Designing an antibody Fv against a DUF6894 domain protein

An arginine on a strand near the N-terminus marks this site on a DUF6894 domain-containing protein from Alphaproteobacteria. A second arginine, several acidic residues and a leucine-bearing loop lie nearby. Every structure and binding outcome here is a computed prediction, and none comes from an assay.

Target: MPLFRFEVRTPTHVMLTHGMELADHTAARVEAAKRIGTLLHDHAGEVWLDQEWQMDVTNETGLLLYVIQVNTMKSAATQGS

Starting Fv: VH: EVQLVESGGGLVQPGGSLRLSCAASGFDVNYYRVHWVRQAPGKGLEWVGWILAVLDTTDYADSVKGRFTISADTSKNTAYLQMNSLRAEDTAVYYCARLSWRSGYWGQGTLVTVSS VL: DIQMTQSPSSLSASVGDRVTITCRASQDIEDDLAWYQQKPGKAPKLLIYSASSLESGVPSRFSGSGSGTDFTLTISSLQPEDFATYYCQQSGTLLYTFGQGTKVEIK

Backbone model:
């Protein structure tokens, strides 16, 4: 089974890495989405402070395969509050 | 065959600038993190930073943040380390490397000496 | 940043001795630890990845163990070519950090 590594970066937080064997690339994309969902659930306030989180999915050699980015912004209607 | 070759090292005065090159072959620089690691004479290895060119993202050690900039020219398959406001403590052999959680490919290094 | 602390800073041993080098991470890095060997004037060479996995072409007298925060590199029977400095390196985050190194001197 192919090996994948999930690497998370935020401007303010520890970069976590985790490797696992998964059946295929579809499984890797699903796993990446689940991991970002967990981070959003557990750290929901922090994403508004950081404004951007990024997860990179690589293979065992370090080749970049997939990226998930989460971005937040306030519209002009909320500026100053 | 994965190869990395550093060049551009030399003698520079404190406060000066220098740009190092890392010519890569056997892989596409665009899709792998390329790291810079330095080693002061008689000292240990110190991570400097990395670039992931396809996303135009970089990160740096606190000791060099604001003074050093990593970039890439993917058409030349080459990464660069721009060093500004150099200090005596920046004197080191500078390596570029393709590092991952399971592998490490290193160049042979280029010496940078910061001295009056 | 994760701090990596090696012990000892240097050691002297005879050919045939068992040598043990330790590395401690400032936080839990699971098994995301590598060991490198560096000889004078050369780039570092990967010996062990994932705490205990031996890199291809590395002699079986080298072994790694540990998880979490405490890790060990063992050379079961020291050879003359093992004179070098050894570094641990964490890959539990993308801000890869190295231990300060352990110099192994023969005799």
């Amino acid at each position: 089974m192919p090996l994948f590594r999930f690497e998370v970066r935020t401007p303010t937080h520890v970069m976590l890495t985790h490797g696992m064997e998964l059946a295929d690339h579809t499984a890797a994309r699903v796993e990446a989405a689940k991991r970002i969902g967990t981070l959003l659930h557990d750290h929901a306030g922090e994403v508004w402070l950081d404004q951007e989180w990024q997860m990179d999915v690589t293979n065992e050699t370090g080749l970049l395969l997939y990226v998930i980015q989460v971005n937040t912004m306030k519209s002009a209607a909320t500026q100053g509050s | 065959e994965v190869q990395l070759v550093e060049s551009g090292g030399g003698l520079v005065q404190p406060g000066g600038s220098l740009r190092l090159s890392c010519a890569a072959s056997g892989f596409d620089v665009n899709y792998y993190r390329v790291h810079w690691v330095r080693q002061a004479p008689g000292k240990g290895l110190e991570w400097v930073g990395w670039i992931l060119a396809v996303l135009d993202t970089t990160d740096y050690a606190d000791s060099v943040k604001g003074r050093f900039t990593i970039s890439a020219d993917t058409s030349k398959n080459t990464a660069y380390l721009q060093m500004n406001s150099l200090r005596a403590e920046d004197t080191a052999v500078y390596y570029c490397a393709r590092l991952s959680w399971r592998s490490g490919y290193w160049g042979q290094g280029t010496l940078v000496t910061v001295s009056s | 940043d994760i701090q990596m602390t090696q012990s000892p800073s240097s050691l002297s041993a005879s050919v045939g001795d068992r040598v043990t080098i330790t590395c401690r991470a400032s936080q839990d890095i699971e098994d995301d630890l590598a060991w490198y060997q560096q000889k004078p004037g050369k780039a570092p060479k990967l010996l062990i990845y994932s705490a205990s996995s031996l890199e291809s072409g590395v002699p079986s007298r080298f072994s790694g163990s540990g998880s979490g925060t405490d890790f060990t590199l063992t050379i079961s029977s020291l050879q003359p070519e093992d004179f070098a400095t050894y570094y641990c390196q964490q890959s539990g985050t993308l801000l890869y950090t190295f231990g300060q190194g352990t110099k192994v001197e023969i005799k």

Numbering is sequential along each chain. Binder residues carry HC (heavy chain) or LC (light chain), and unlabelled residues are the target's. Each round edits the incumbent, the best design so far.

Round 1 makes HC Trp101Ala in CDR-H3, and predicted affinity falls sharply. The indole packs against Arg5 and Glu60, and with alanine the Fv has no reliable modelled placement. Removing the ring with nothing to replace it probably leaves too little surface there.

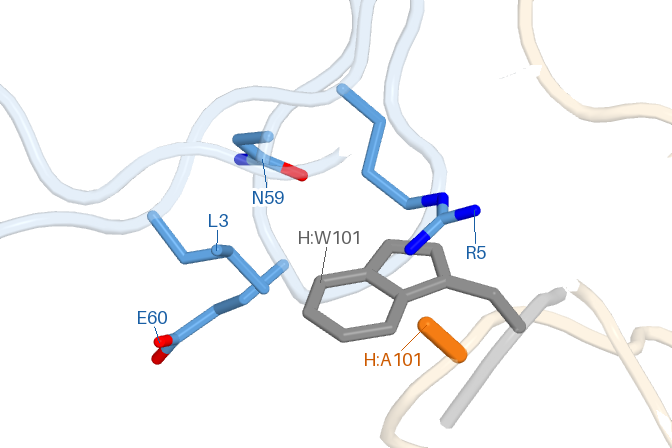
HC Trp101Ala near target Leu3, Arg5 and Glu60, with the old side chain gray, the new one orange and the target blue. In every panel, a dashed line is a polar contact in that particular model; some don't hold up in repeat predictions, and the text doesn't count them.

Round 2 tries HC Asp59Gly/Trp101Lys with LC Leu95Phe, which is predicted to weaken binding greatly. Of the three original residues, only HC Trp101 holds the target steadily, and the variant finds no dependable pose. Lysine may be repelled by Arg5, though the edits cannot be separated.

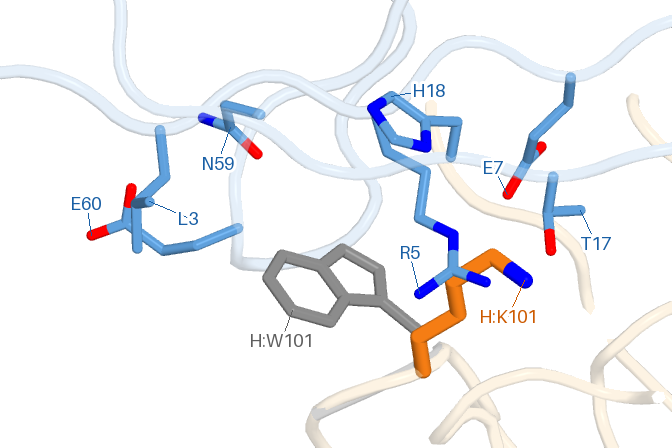
HC Trp101Lys overlaid on the incumbent's pose, near target Arg5, Glu7 and Glu60.

HC Arg102Tyr, in round 3, is computed to be strongly unfavorable. This CDR-H3 arginine only grazes Leu3 and Glu60, so its contacts hardly explain why the binding mode becomes uncertain. Its charge may complement Glu60, or a second ring may fit poorly beside HC Trp101.

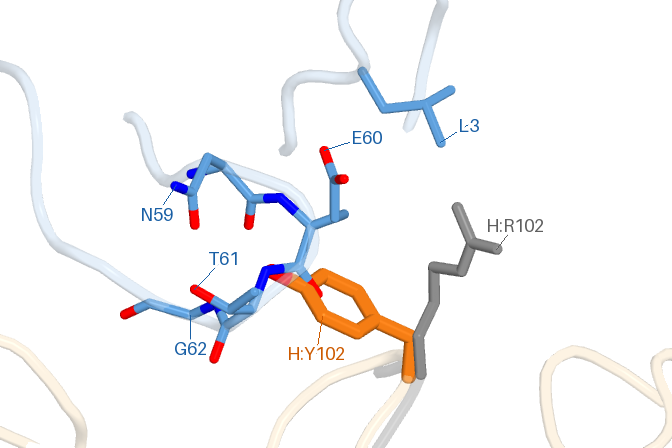
HC Arg102Tyr overlaid on the incumbent's pose, near target Leu3, Glu60 and Thr61.

With HC Trp50Gln in round 4, predicted affinity rises. The CDR-H2 tryptophan rests against Arg9, whereas glutamine makes no lasting target contact. Losing a contact does not itself explain a gain, but the smaller, polar side chain may give Arg9 room to settle. This variant becomes the incumbent.

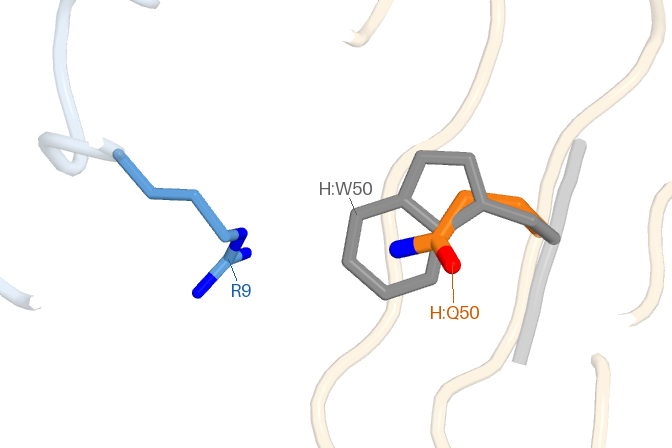
HC Trp50Gln beside target Arg9.

Round 5 combines HC Arg102Pro with LC Ser91Gly/Gly92Ser, and predicted affinity falls steeply. In the incumbent, HC Arg102 lies against Glu60, while in CDR-L3, LC Ser91 makes backbone hydrogen bonds to Arg5 and Thr17 and LC Gly92 pairs with the Thr17 main chain. The variant has no convincing pose. Changing proline and glycine content could reshape both loops.

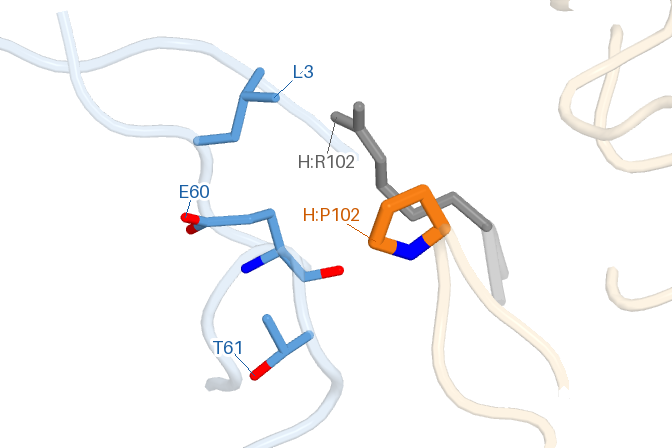
HC Arg102Pro overlaid on the incumbent's pose, near target Leu3, Glu60 and Thr61.

In round 6, HC Tyr31Pro/Leu52Phe with LC Leu95Ile is computed to be very unfavorable. HC Tyr31 in CDR-H1 covers Leu63 and shares a main-chain hydrogen bond with Leu64, HC Leu52 touches Leu64, and LC Leu95 touches Val14. No trustworthy complex emerges after the edits. Proline could distort the backbone pairing, but either conservative swap may also contribute.

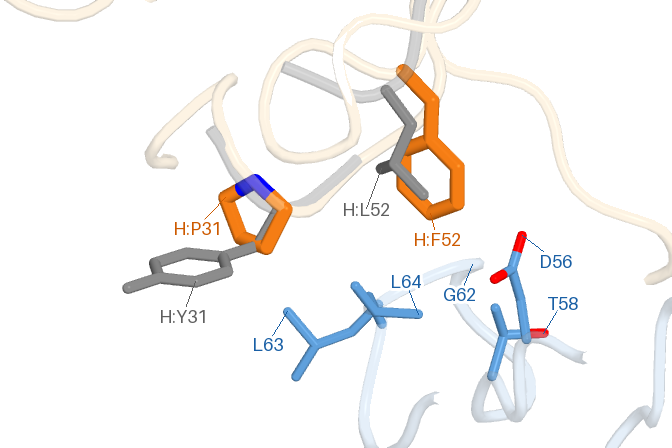
HC Tyr31Pro/Leu52Phe near target Gly62, Leu63 and Leu64.

Round 7 repeats HC Arg102Tyr, now alongside HC Gln50, and is again predicted to weaken binding severely. The arginine's packing on Glu60 gives way to an unresolved pose, so the CDR-H2 change does not make tyrosine tolerable.

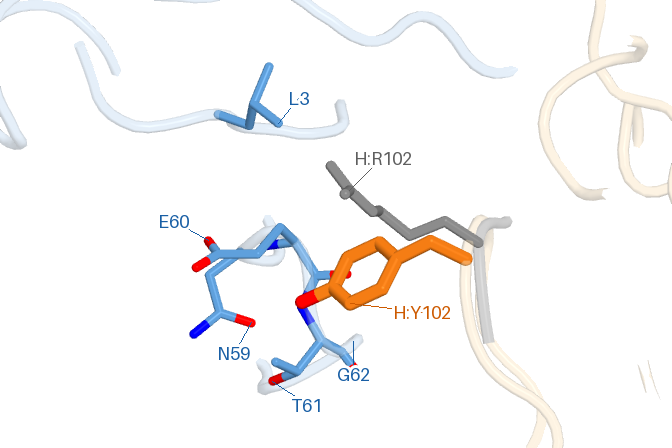
HC Arg102Tyr overlaid on the incumbent's pose, near target Leu3, Asn59 and Glu60.

Round 8 introduces HC Val54Ala/Gly104Ala with LC Gly92Ala, a set predicted to strengthen binding. HC position 54 brushes Leu64 before and after, and HC position 104 still has no steady contact. LC Ala92 keeps the main-chain pairing with Thr17 and adds another hydrogen bond to it, while HC Leu55 gains packing on Gln54. Alanines may steady loops that glycines leave flexible, although no single edit can take the credit. All three carry forward.

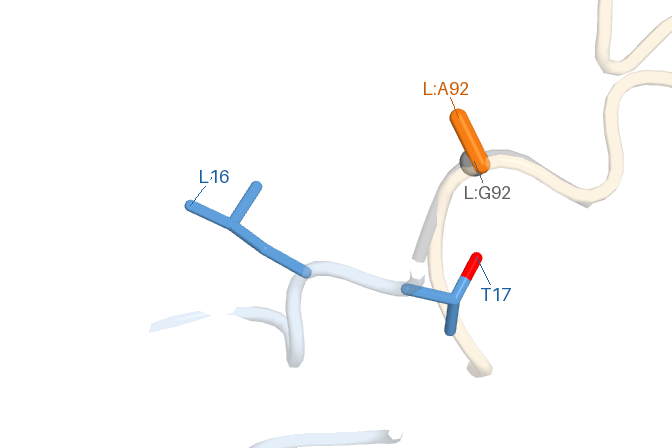
LC Gly92Ala beside target Leu16 and Thr17.

For HC Arg102Tyr/Ser103Thr with LC Ser91Thr in round 9, predicted affinity falls a long way. Tyrosine packs on Leu3 and Glu60 but gives up the salt bridge that HC Arg102 now makes with Glu60. HC Thr103 only skims the target, and the backbone bond from LC position 91 moves from Thr17 to Arg5. HC Ser100 gains a bond to the Glu60 backbone, but HC Leu55 loses Gln54, HC Thr58 loses Arg9 and HC Trp101 loses Leu3. The two rings may be competing for Leu3.

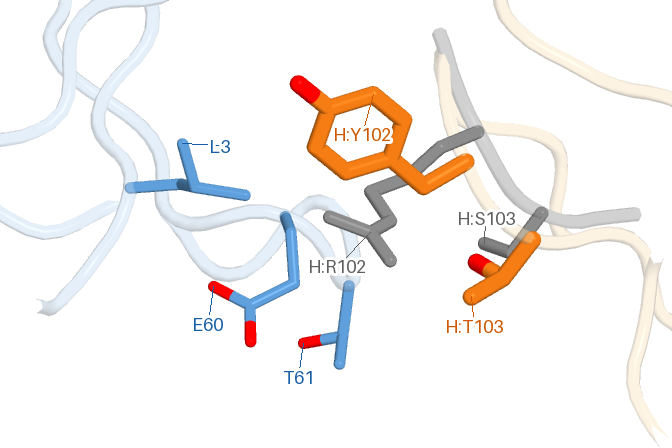
HC Arg102Tyr/Ser103Thr near target Leu3, Glu60 and Thr61.

Round 10 applies HC Arg102Tyr alone to the same incumbent, and it is computed to be highly unfavorable. Tyrosine cannot form the Glu60 salt bridge, and the Fv is no longer placed reliably. This edit is thus damaging even without the two threonines.

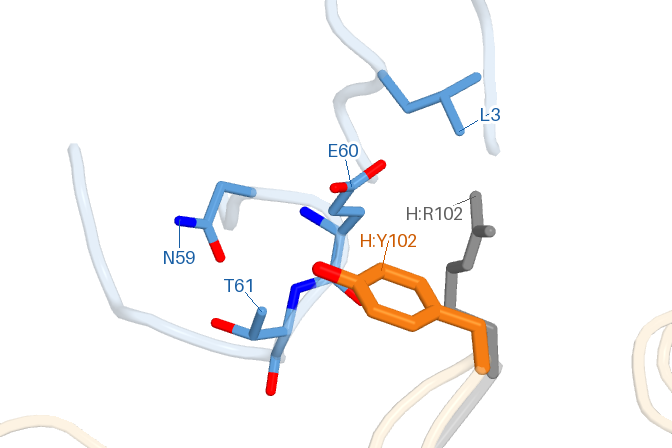
HC Arg102Tyr overlaid on the incumbent's pose, near target Leu3, Glu60 and Thr61.

HC Leu55Asn, round 11, is predicted to weaken binding substantially. The CDR-H2 leucine packs against Gln54, Leu64 and Val67. Asparagine keeps Gln54 and hydrogen-bonds to Asp56, but leaves both hydrophobic residues. Across the interface, LC Leu94 gains Val14 and Leu16, while LC Ser91 and LC Ala92 lose their bonds to Thr17. A polar bond seems a poor trade for nonpolar packing that may hold the whole Fv in register.

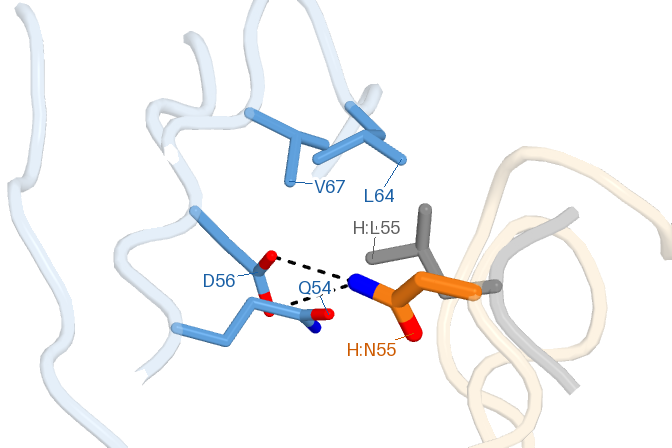
HC Leu55Asn among target Gln54, Asp56, Leu64 and Val67.

Round 12 makes LC Asp32Glu in CDR-L1, and predicted affinity falls. Glutamate retains the Arg5 salt bridge and adds a hydrogen bond to His18, but HC Leu55 comes off Gln54 and LC Leu94 off Thr17. The extra methylene may nudge the Fv out of position.

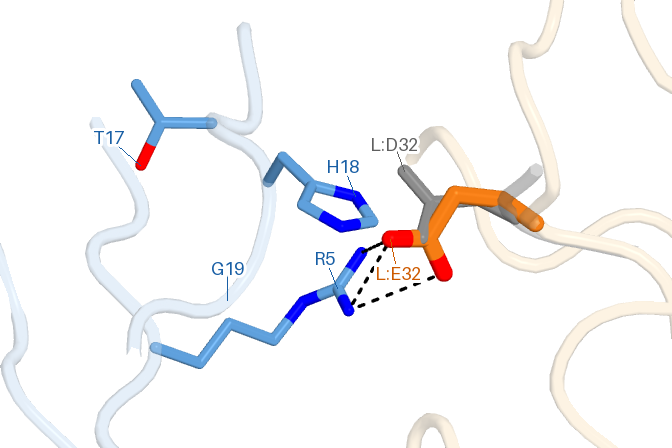
LC Asp32Glu near target Arg5, Thr17 and His18.

In round 13, HC Tyr31Glu/Asp59Tyr/Ser100Thr is computed to be markedly unfavorable. Beforehand, HC Tyr31 engages Leu63 and Leu64, HC Asp59 forms a salt bridge with Arg9, and HC Ser100 lightly touches Glu60 through Gly62. Afterwards the pose is uncertain. Placing a charge beside the leucines and removing Arg9's partner are both plausible causes.

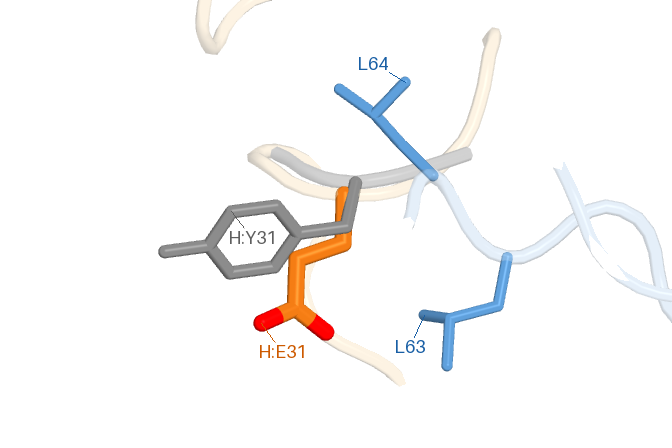
HC Tyr31Glu beside target Leu63 and Leu64.

Round 14 joins HC Trp101Ala/Arg102Tyr with LC Ser91Thr, and predicted affinity rises. HC Ala101 retains only the Arg5 contact, while HC Tyr102 takes over the tryptophan's packing on Leu3, Arg5 and Glu60 and hydrogen-bonds to Arg5. The backbone bond at LC position 91 switches from Thr17 to Arg5. The Glu60 salt bridge goes, as does a bond from HC Tyr32 to Thr61. Each CDR-H3 edit was unfavorable alone, which suggests that alanine clears room and tyrosine replaces the missing ring. The share of LC Thr91 is not isolated. All three edits enter the incumbent.

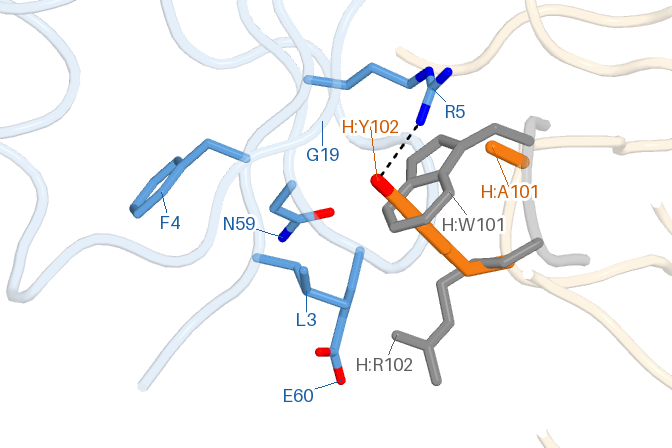
HC Trp101Ala/Arg102Tyr near target Leu3, Arg5 and Glu60.

LC Thr91Trp, in round 15, is predicted to weaken binding. The backbone still bonds to Arg5 and now also to Thr17, but the indole itself gains no target contact. HC Leu55, HC Asp59 and HC Ser100 pick up Asp56, Met15 and Glu60 respectively, while LC Ala92 loses one bond to Thr17. These changes do not clearly explain the decline, though the bulk may strain CDR-L3.

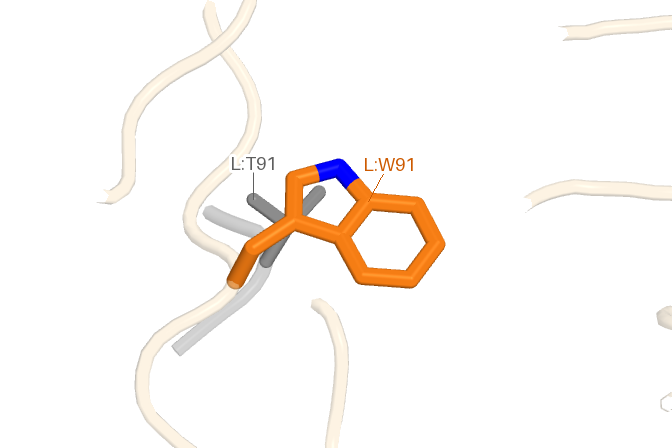
LC Thr91Trp, with no target residue near enough to be drawn.

Round 16 tries HC Thr57Ser, and predicted affinity is essentially unchanged. In CDR-H2, packing against Arg9 becomes a hydrogen bond to it, apparently an even exchange. The incumbent keeps threonine.

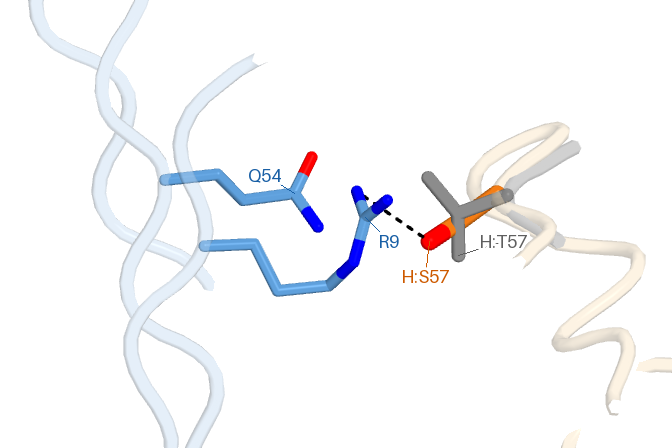
HC Thr57Ser near target Arg9 and Gln54.

The best design is the round 14 variant, carrying HC Trp50Gln/Val54Ala/Trp101Ala/Arg102Tyr/Gly104Ala and LC Ser91Thr/Gly92Ala. Its predicted binding is far stronger than the starting Fv's, with moderate confidence in the modelled interface.

Final Fv: VH: EVQLVESGGGLVQPGGSLRLSCAASGFDVNYYRVHWVRQAPGKGLEWVGQILAALDTTDYADSVKGRFTISADTSKNTAYLQMNSLRAEDTAVYYCARLSAYSAYWGQGTLVTVSS VL: DIQMTQSPSSLSASVGDRVTITCRASQDIEDDLAWYQQKPGKAPKLLIYSASSLESGVPSRFSGSGSGTDFTLTISSLQPEDFATYYCQQTATLLYTFGQGTKVEIK

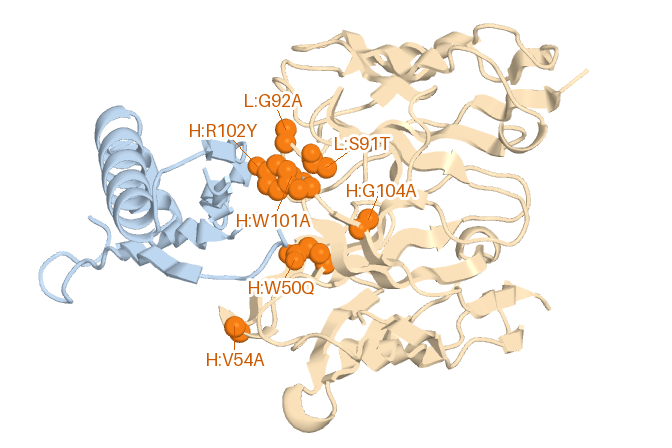
The whole final complex, with the target pale blue, the binder pale orange and side chains that differ from the start as orange spheres.

The predictions favor one aromatic ring from CDR-H3 over Leu3, Arg5 and Glu60, best supplied here by HC Tyr102 with a small neighbor at HC position 101. Arg5 also takes a short acid, LC Asp32. Around Arg9, they favor glutamine over tryptophan at HC position 50 and accept either threonine or serine at HC position 57. The best design also pairs HC Asp59 with Arg9 and HC Arg33 with Glu7 and Asp56, though neither is tested in isolation.

Leu64 and Val67 call for a nonpolar side chain such as HC Leu55, while HC Tyr32 covers Thr61 through Leu63. Backbone bonds from HC Tyr31 to Leu64, LC Thr91 to Arg5 and LC Ala92 to Thr17 appear worth preserving. The predictions argue against leaving HC positions 101 and 102 with two rings or none, making HC position 55 polar, lengthening LC Asp32, or adding bulk at LC position 91.